The target is the N-terminal region of a bacterial ISAon1 family transposase.

Target sequence: MPEQSPYISLLYYILPSFILDSFELVNVEDKPVDNPTPELLYPSVLHIYLDERDNRTKEQSQIFKPNGFTEATQVQDFPIRDRKTVLHIRRRRYIDSNGKSVIINNFNLSAQGTRYSDEFADFLKEILGYIPRDGEICGTTVDGKRVKTGKEL

The starting design, an 88-residue minibinder: SSWDEDLAKEFGELMSELREIKDNAKDPRLKRDVEDFMNFLNREYGEAARKYRGVEPIEAIRKLLQNPGRMRALEDLLLAGLREAKNQ

The predicted pose of the binder on its target:
């Protein structure tokens, strides 16, 4: 098991619930800025590491089998004050019934109604490559492109 | 358990984490800053409990902390704690 930072649990109160519902907080680091400028208020960057939870439904678990994690996607300038903050997001991969590697998008937009915050929309844009519209909440992504499930066609 | 008890438990867990930072800190300024922050949260707890009644306890604590000044203080304490741990 990886060693956790002793202060990682404080981030459970700092990070928005829409992130923590879908992602497990794995680590936090405070790293120096490589080329700090004189006007920089904070000479370091806060790095927050998040691994996607296994949020497959019972039905999905019968169709899609685990296939590890993606390479980390960095979400820059996450709004934790004026401090430079980078989220490192790893998503879970699965193998579908055709042997293709897919990512399952089970984000719970209904818990926030049909309206969600600009923060949530920006976060989804960074990890999905698009902003969901018109009640879209589930689908698969193959090689960074959205693909409907076979049963929806 | 009642909502009031669940909120007190959740608040107590946050305060326990802050107390751990204070007790382990080597820098006297960090100890003082943590204690000042804990005292501030204790003063605000009663109003937060009234204002956010019925909200899930952890979300009520998050709303208490979402004031920009409180969030800045918590972030500063986190970073100071991480720097002290790094120097171990």
């Amino acid at each position: 098991m990886p060693e956790q930072s002793p202060y990682i649990s404080l981030l459970y109160y700092i990070l928005p619930s829409f992130i923590l519902d879908s992602f497990e907080l794995v680590n936090v680091e405070d790293k120096p800025v490589d080329n700090p400028t004189p006007e920089l208020l904070y000479p370091s960057v806060l790095h927050i590491y998040l691994d996607e939870r296994d949020n497959r439904t019972k039905e999905q678990s019968q169709i899609f089998k685990p296939n590890g994690f993606t390479e980390a996607t960095q979400v820059q300038d996450f709004p934790i004050r004026d401090r430079k903050t980078v989220l490192h997001i790893r998503r879970r991969r699965y193998i579908d019934s055709n042997g293709k590697s897919v990512i399952i998008n089970n984000f719970n937009l209904s818990a926030q109604g049909t309206r969600y915050s600009d923060e949530f929309a920006d976060f989804l844009k960074e990890i999905l490559g698009y902003i969901p519209r018109d009640g879209e909440i589930c689908g698969t992504t193959v090689d960074g492109k959205r693909v409907k499930t076979g049963k929806e066609l | 358990s009642s909502w009031d008890e669940d909120l007190a438990k959740e608040f107590g867990e946050l305060m326990s984490e802050l107390r751990e930072i204070k007790d382990n800190a080597k820098d006297p300024r960090l100890k003082r800053d943590v204690e000042d922050f804990m005292n501030f949260l204790n003063r605000e707890y009663g109003e937060a409990a009234r204002k956010y009644r019925g909200v899930e306890p952890i979300e009520a604590i998050r709303k208490l902390l979402q004031n920009p000044g409180r969030m800045r203080a918590l972030e500063d304490l986190l970073l100071a704690g991480l720097r002290e741990a790094k120097n171990q």

The site centres on the target's helical residues P6 to I14, bordered by strand residues V28, D30 and L46 and a loop carrying R81 and R83. All structures here, and every verdict on whether binding rises, falls or holds, are computed rather than measured. Each variant is made from the best design so far, called the parent sequence.

## Variant 1

In binder helix 3, R62 hydrogen-bonds to the backbone of target Y12 and touches target S17. Is R62I predicted to improve or worsen binding?

Prediction: It worsens it. No reliable complex emerges, but isoleucine's side chain cannot make that hydrogen bond, a plausible cost.

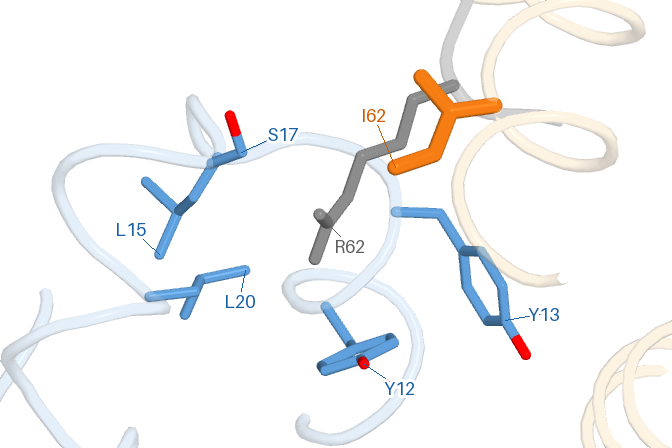
R62I beside target Y12, Y13 and S17, with the old side chain gray, the new one orange and target residues blue. Only one of the repeated predictions is pictured each time, with dashes for its possible hydrogen bonds; the text goes by what most predictions agree on, which may be fewer bonds.

## Variant 2

Binder L14 rests against target Y13, binder M71 against target I14, and binder L79 against target D30 and R83. Is L14Y/M71Y/L79Y expected to bind less or more avidly than the parent sequence?

Prediction: Less avidly. The binder's placement is uncertain. Three bulky tyrosines may crowd the interface, though none can be singled out.

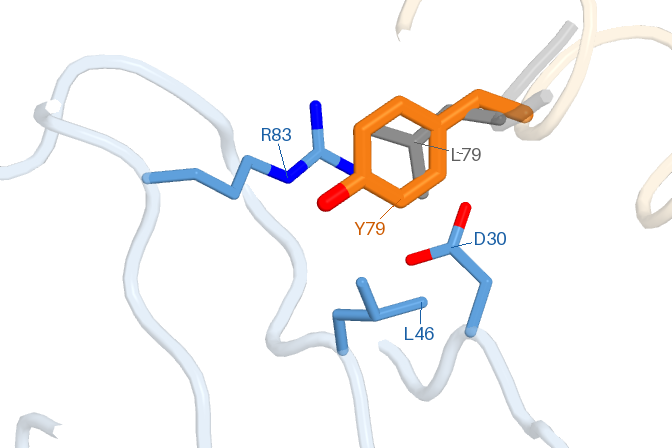
L79Y with target D30, L46 and R83.

## Variant 3

L14I/D76A/A85Q changes the binder's leucine on target Y13, an aspartate with no lasting contact, and an alanine grazing target Y7. Does the modelled variant bind more tightly than the parent sequence?

Prediction: No, less tightly. Without a dependable structure, the cause stays open.

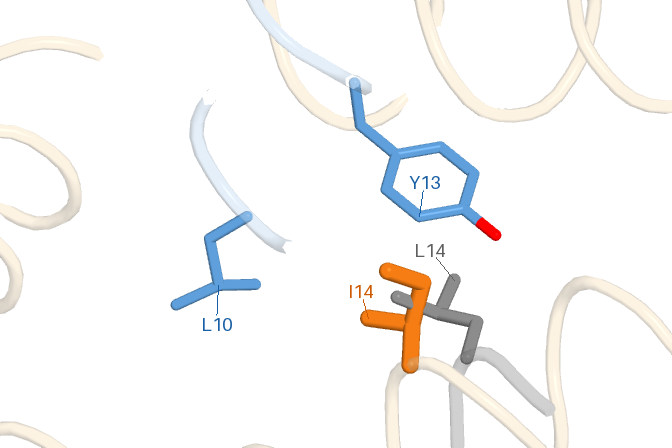
L14I with target L10 and Y13.

## Variant 4

L79F enlarges the binder's helix 4 leucine lying against target D30 and R83. Does it improve or worsen computed binding?

Prediction: Neither; it looks neutral. The phenylalanine keeps target R83 and trades target D30 for L46, apparently an even exchange. The starting design remains the parent sequence.

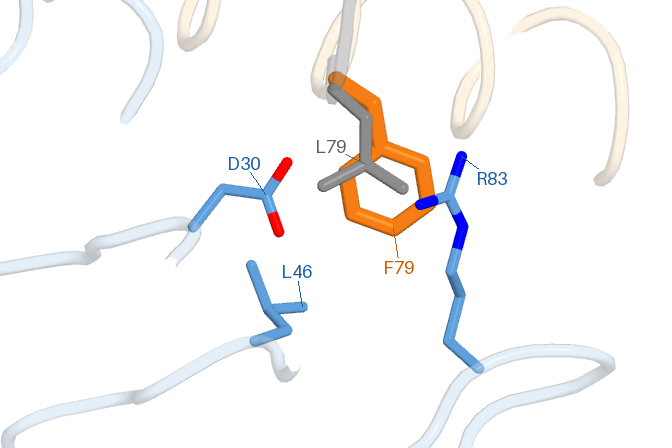
L79F with target D30, L46 and R83.

## Variant 5

In binder helix 1, E17 touches and hydrogen-bonds to target S9, while the binder's loop residue E56 has no regular partner. Is E17A/E56K predicted to bind less or more avidly?

Prediction: Far more avidly, and it becomes the parent sequence. Binder A17 and I21 now meet target P6, and binder K56 just brushes target D21. Target Y7 gains a hydrogen bond from the backbone of binder G81 and firmer contact with binder A85. A smaller residue at 17 may let the target helix settle closer, though neither mutation is tested alone.

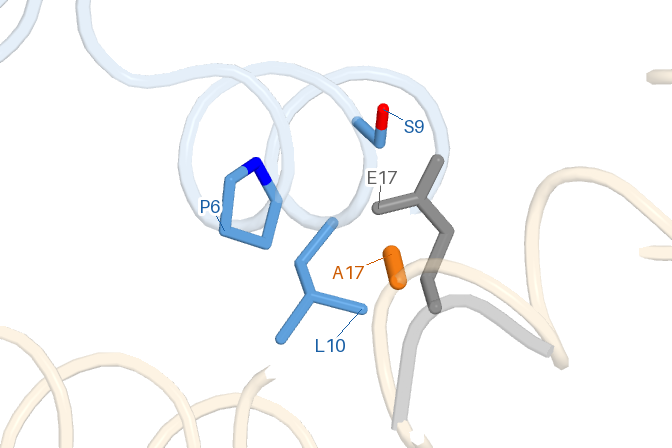
E17A with target P6, S9 and L10.

## Variant 6

Binder E20 leans on target P6, and binder G81 makes that backbone bond to target Y7. Is E20A/G81M expected to bind more tightly than the parent sequence?

Prediction: No, far less tightly. No trustworthy arrangement is found. Methionine may obstruct the close approach that glycine allows, although E20A could contribute.

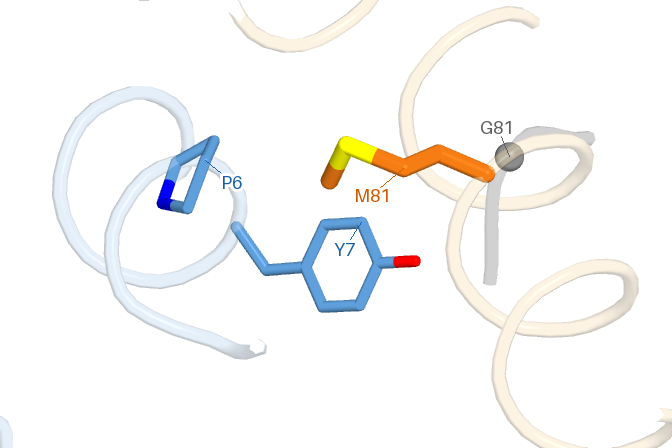
G81M with target P6 and Y7.

## Variant 7

Binder E10 touches and hydrogen-bonds to target Y13, binder R72 sits near the like-charged target R81, and binder G81 bonds to target Y7. Does E10S/R72Q/G81Q improve or worsen predicted binding?

Prediction: It worsens it greatly. The complex cannot be modelled with confidence. Any relief of charge repulsion is perhaps outweighed by shortening binder residue 10 or enlarging 81.

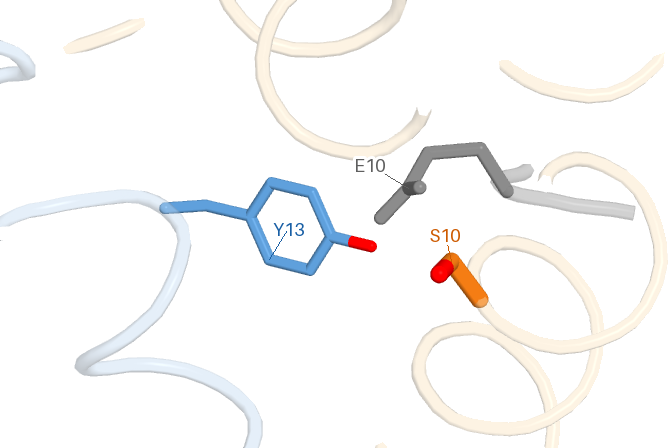
E10S with target Y13.

## Variant 8

In binder helix 4, K86 hydrogen-bonds to the backbone of target D30. Is K86R computed to bind less or more avidly?

Prediction: More avidly, so K86R is carried forward. The arginine lies against target D30 and forms a salt bridge, probably because its broad, flat charged group pairs well with a carboxylate. Target R81 gains contact with binder L79 but loses its salt bridge to binder E75, and binder E10 loses its packing against target Y13.

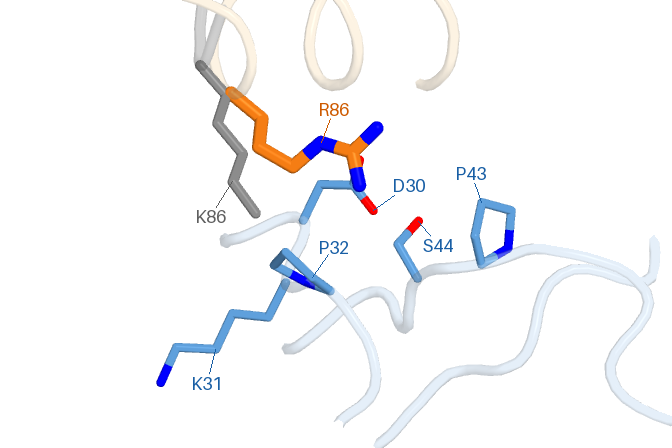
K86R with target D30, K31 and P32.

## Variant 9

L18G/G81V replaces the binder's helix 1 leucine on target L10 and its glycine bonded to target Y7. Does the modelled variant bind more tightly?

Prediction: No, much less tightly. Binder G18 loses hold of the target, while binder V81 touches target Y7 without the backbone hydrogen bond. Binder I21 also leaves that tyrosine. Lost hydrophobic contact and crowding at the former glycine could both matter.

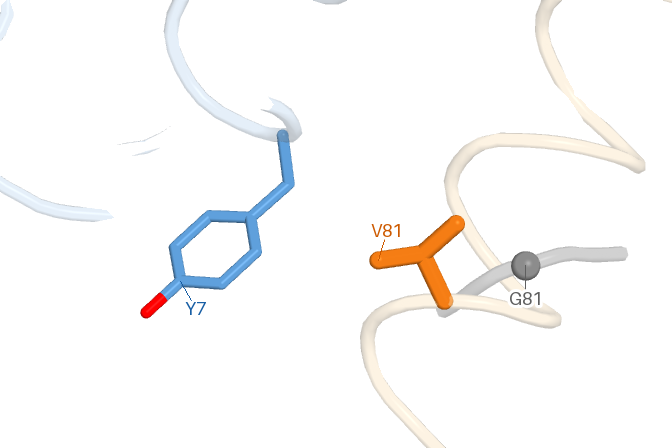
G81V with target Y7.

## Variant 10

Binder E20 contacts target P6. In helix 4, binder M71 and L74 cover target I14, with L74 also reaching target L10. Is E20K/M71H/L74E expected to improve or worsen binding?

Prediction: It worsens it sharply. The binder shifts, and although its K20 still meets target P6, its H71 and E74 make no lasting contact. Polar and charged side chains probably suit this hydrophobic patch poorly.

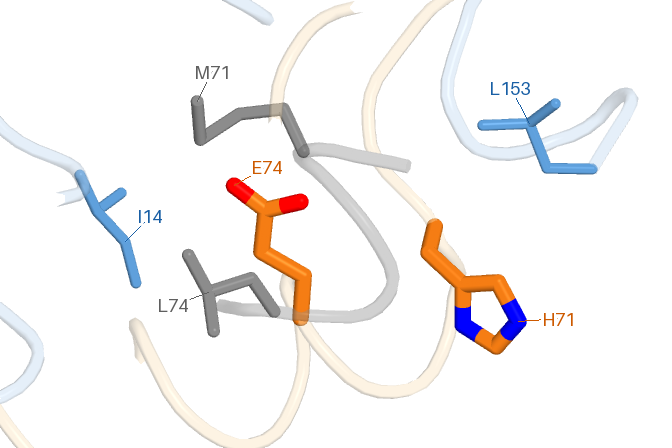
L74E and M71H with target I14 and L153, the old binder laid onto the new pose.

## Variant 11

Binder I61, in helix 3, sits against target Y13, and binder L74 against target L10 and I14. Is I61M/L74V predicted to bind less or more avidly?

Prediction: Less avidly. Both new residues keep the same partners, so the contacts explain little. Valine may fill the space less snugly. Elsewhere, binder E75 regains its salt bridge while binder L79 and R86 lose some packing.

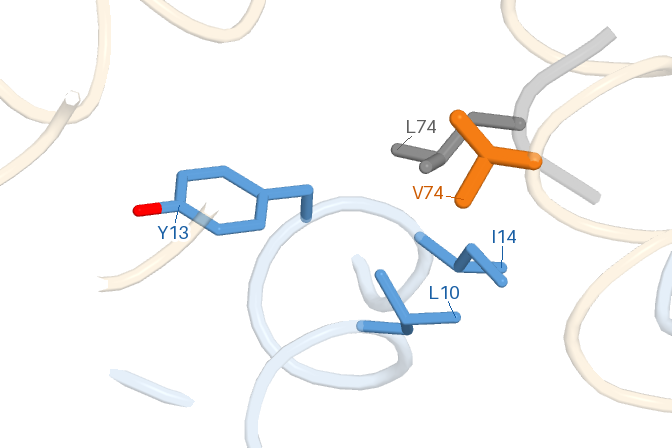
L74V with target L10, Y13 and I14.

## Variant 12

Binder L14 touches target Y13, and in the current parent sequence binder D76 forms a salt bridge with target R81. Is L14Y/D76W computed to bind more tightly?

Prediction: No, far less tightly. Binder W76 gives up the bridge and meets target Y42. Binder Y14 reaches target L10 and Y13, but binder L65 loses target Y13. The missing charge pair, crowding around that tyrosine, or both may be responsible, even though binder E75 now bridges to target R81.

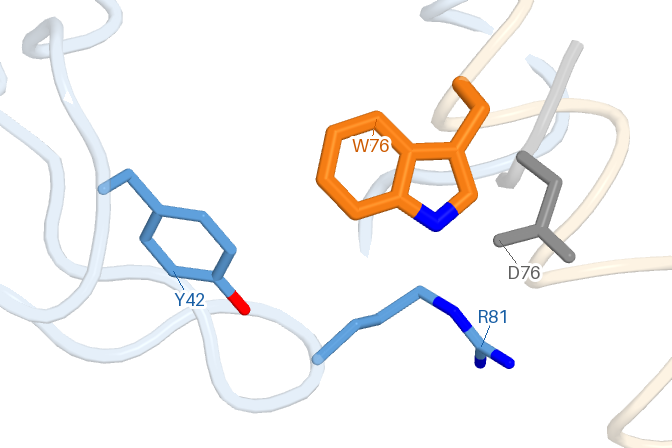
D76W with target Y42 and R81.

## Variant 13

In helix 4, binder R72 lies against the like-charged target R81, binder L77 has no consistent contact, and binder L78 nestles among target Y7, L10, L11 and I14. Does R72E/L77I/L78F improve or worsen modelled binding?

Prediction: It improves it, and all three mutations enter the parent sequence. Binder E72 forms a salt bridge with target R81, and binder I77 skims target L10. Binder F78 keeps the leucine's partners and adds target V28 and L46. Matched charges and a fuller pocket are both likely contributors, but their shares cannot be separated.

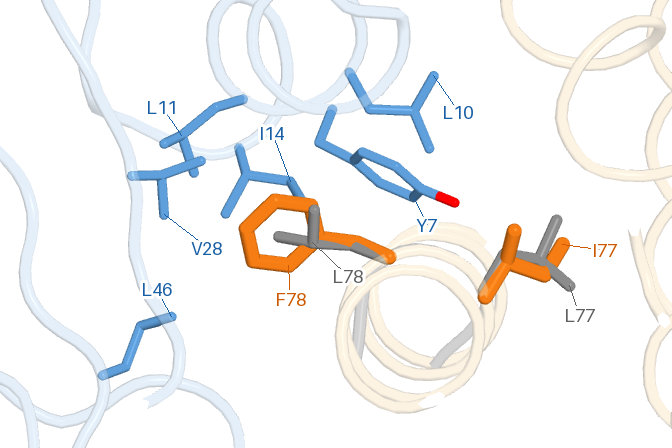
L78F and L77I with target Y7, L10, L11, I14, V28 and L46.

## Variant 14

L18K/E20D alters the binder's helix 1 residues resting on target L10 and P6, respectively. Is it expected to bind less or more avidly than the parent sequence?

Prediction: Far less avidly. Both positions keep their partners, so the contacts do not explain the drop. One possibility is the cost of placing charged lysine against a hydrophobic leucine; another is aspartate's weaker tendency to form a helix.

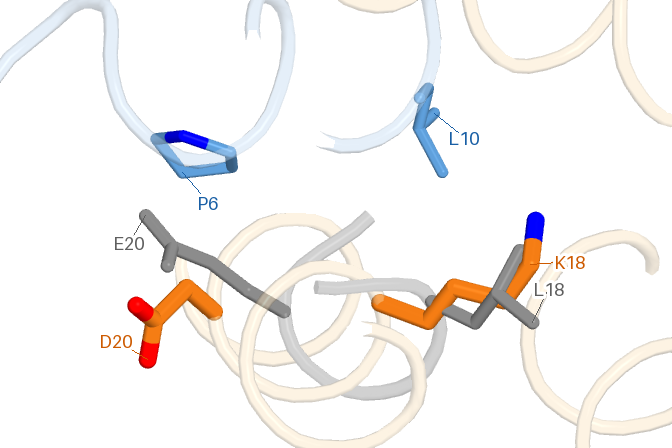
E20D and L18K with target P6 and L10.

## Variant 15

Binder L74 covers target L10 and I14, binder L79 touches target R81 and R83, and binder L82 meets target Y7, V28 and D30. Is L74F/L79Q/L82Y predicted to bind more tightly?

Prediction: No, much less tightly. Binder F74 adds target Y13, binder Q79 exchanges its packing for a hydrogen bond to the backbone of target R81, and binder Y82 trades target V28 for L46. Binder M71 and E75 each lose a packing contact, suggesting that the mutations together unsettle helix 4.

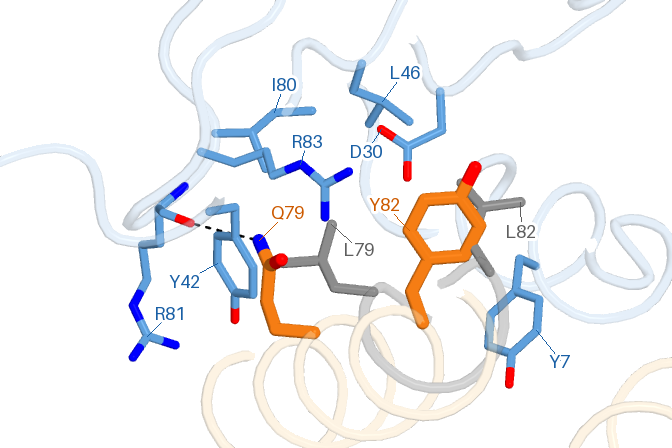
L82Y and L79Q with target Y7, D30, L46, R81 and R83.

## What the target favors

The best design is variant 13, carrying E17A/E56K/R72E/L77I/L78F/K86R. It is predicted to bind far better than the start, with a confidently modelled interface.

Final sequence: SSWDEDLAKEFGELMSALREIKDNAKDPRLKRDVEDFMNFLNREYGEAARKYRGVKPIEAIRKLLQNPGRMEALEDIFLAGLREARNQ

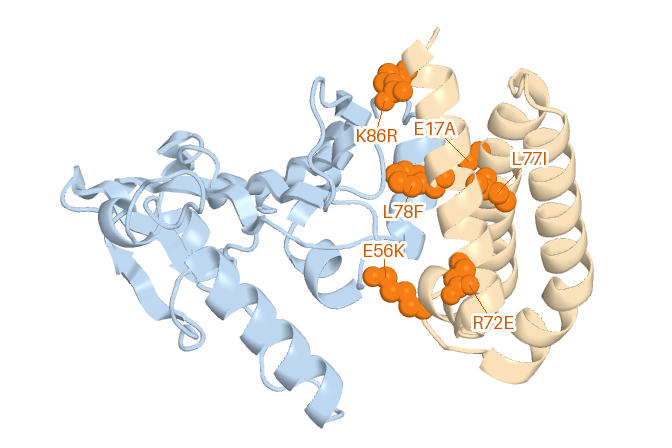
The final complex, with the target pale blue, the binder pale orange and side chains that differ from the start as orange spheres.

The predictions favor a hydrophobic face on binder helix 4, with M71 and L74 over target I14, F78 reaching from the target helix to its strands, and L82 alongside. Binder position 79 accepts leucine or phenylalanine. Binder L14, I58, I61 and L65 surround target Y13, supported by hydrogen bonds from binder E10 and R62. Near target P6, Y7 and L10, the favored binder combines small residues at 17 and 81 with hydrophobic ones at 18 and 21.

At the rim, the predictions favor complementary charges: acidic binder residues 72 and 76 facing target R81, and binder R86 facing target D30. They disfavor replacing binder R62 with isoleucine. They also caution against enlarging binder G81, changing binder L14 or L74, and putting glycine or lysine at binder position 18, although these warnings come only from variants with several mutations.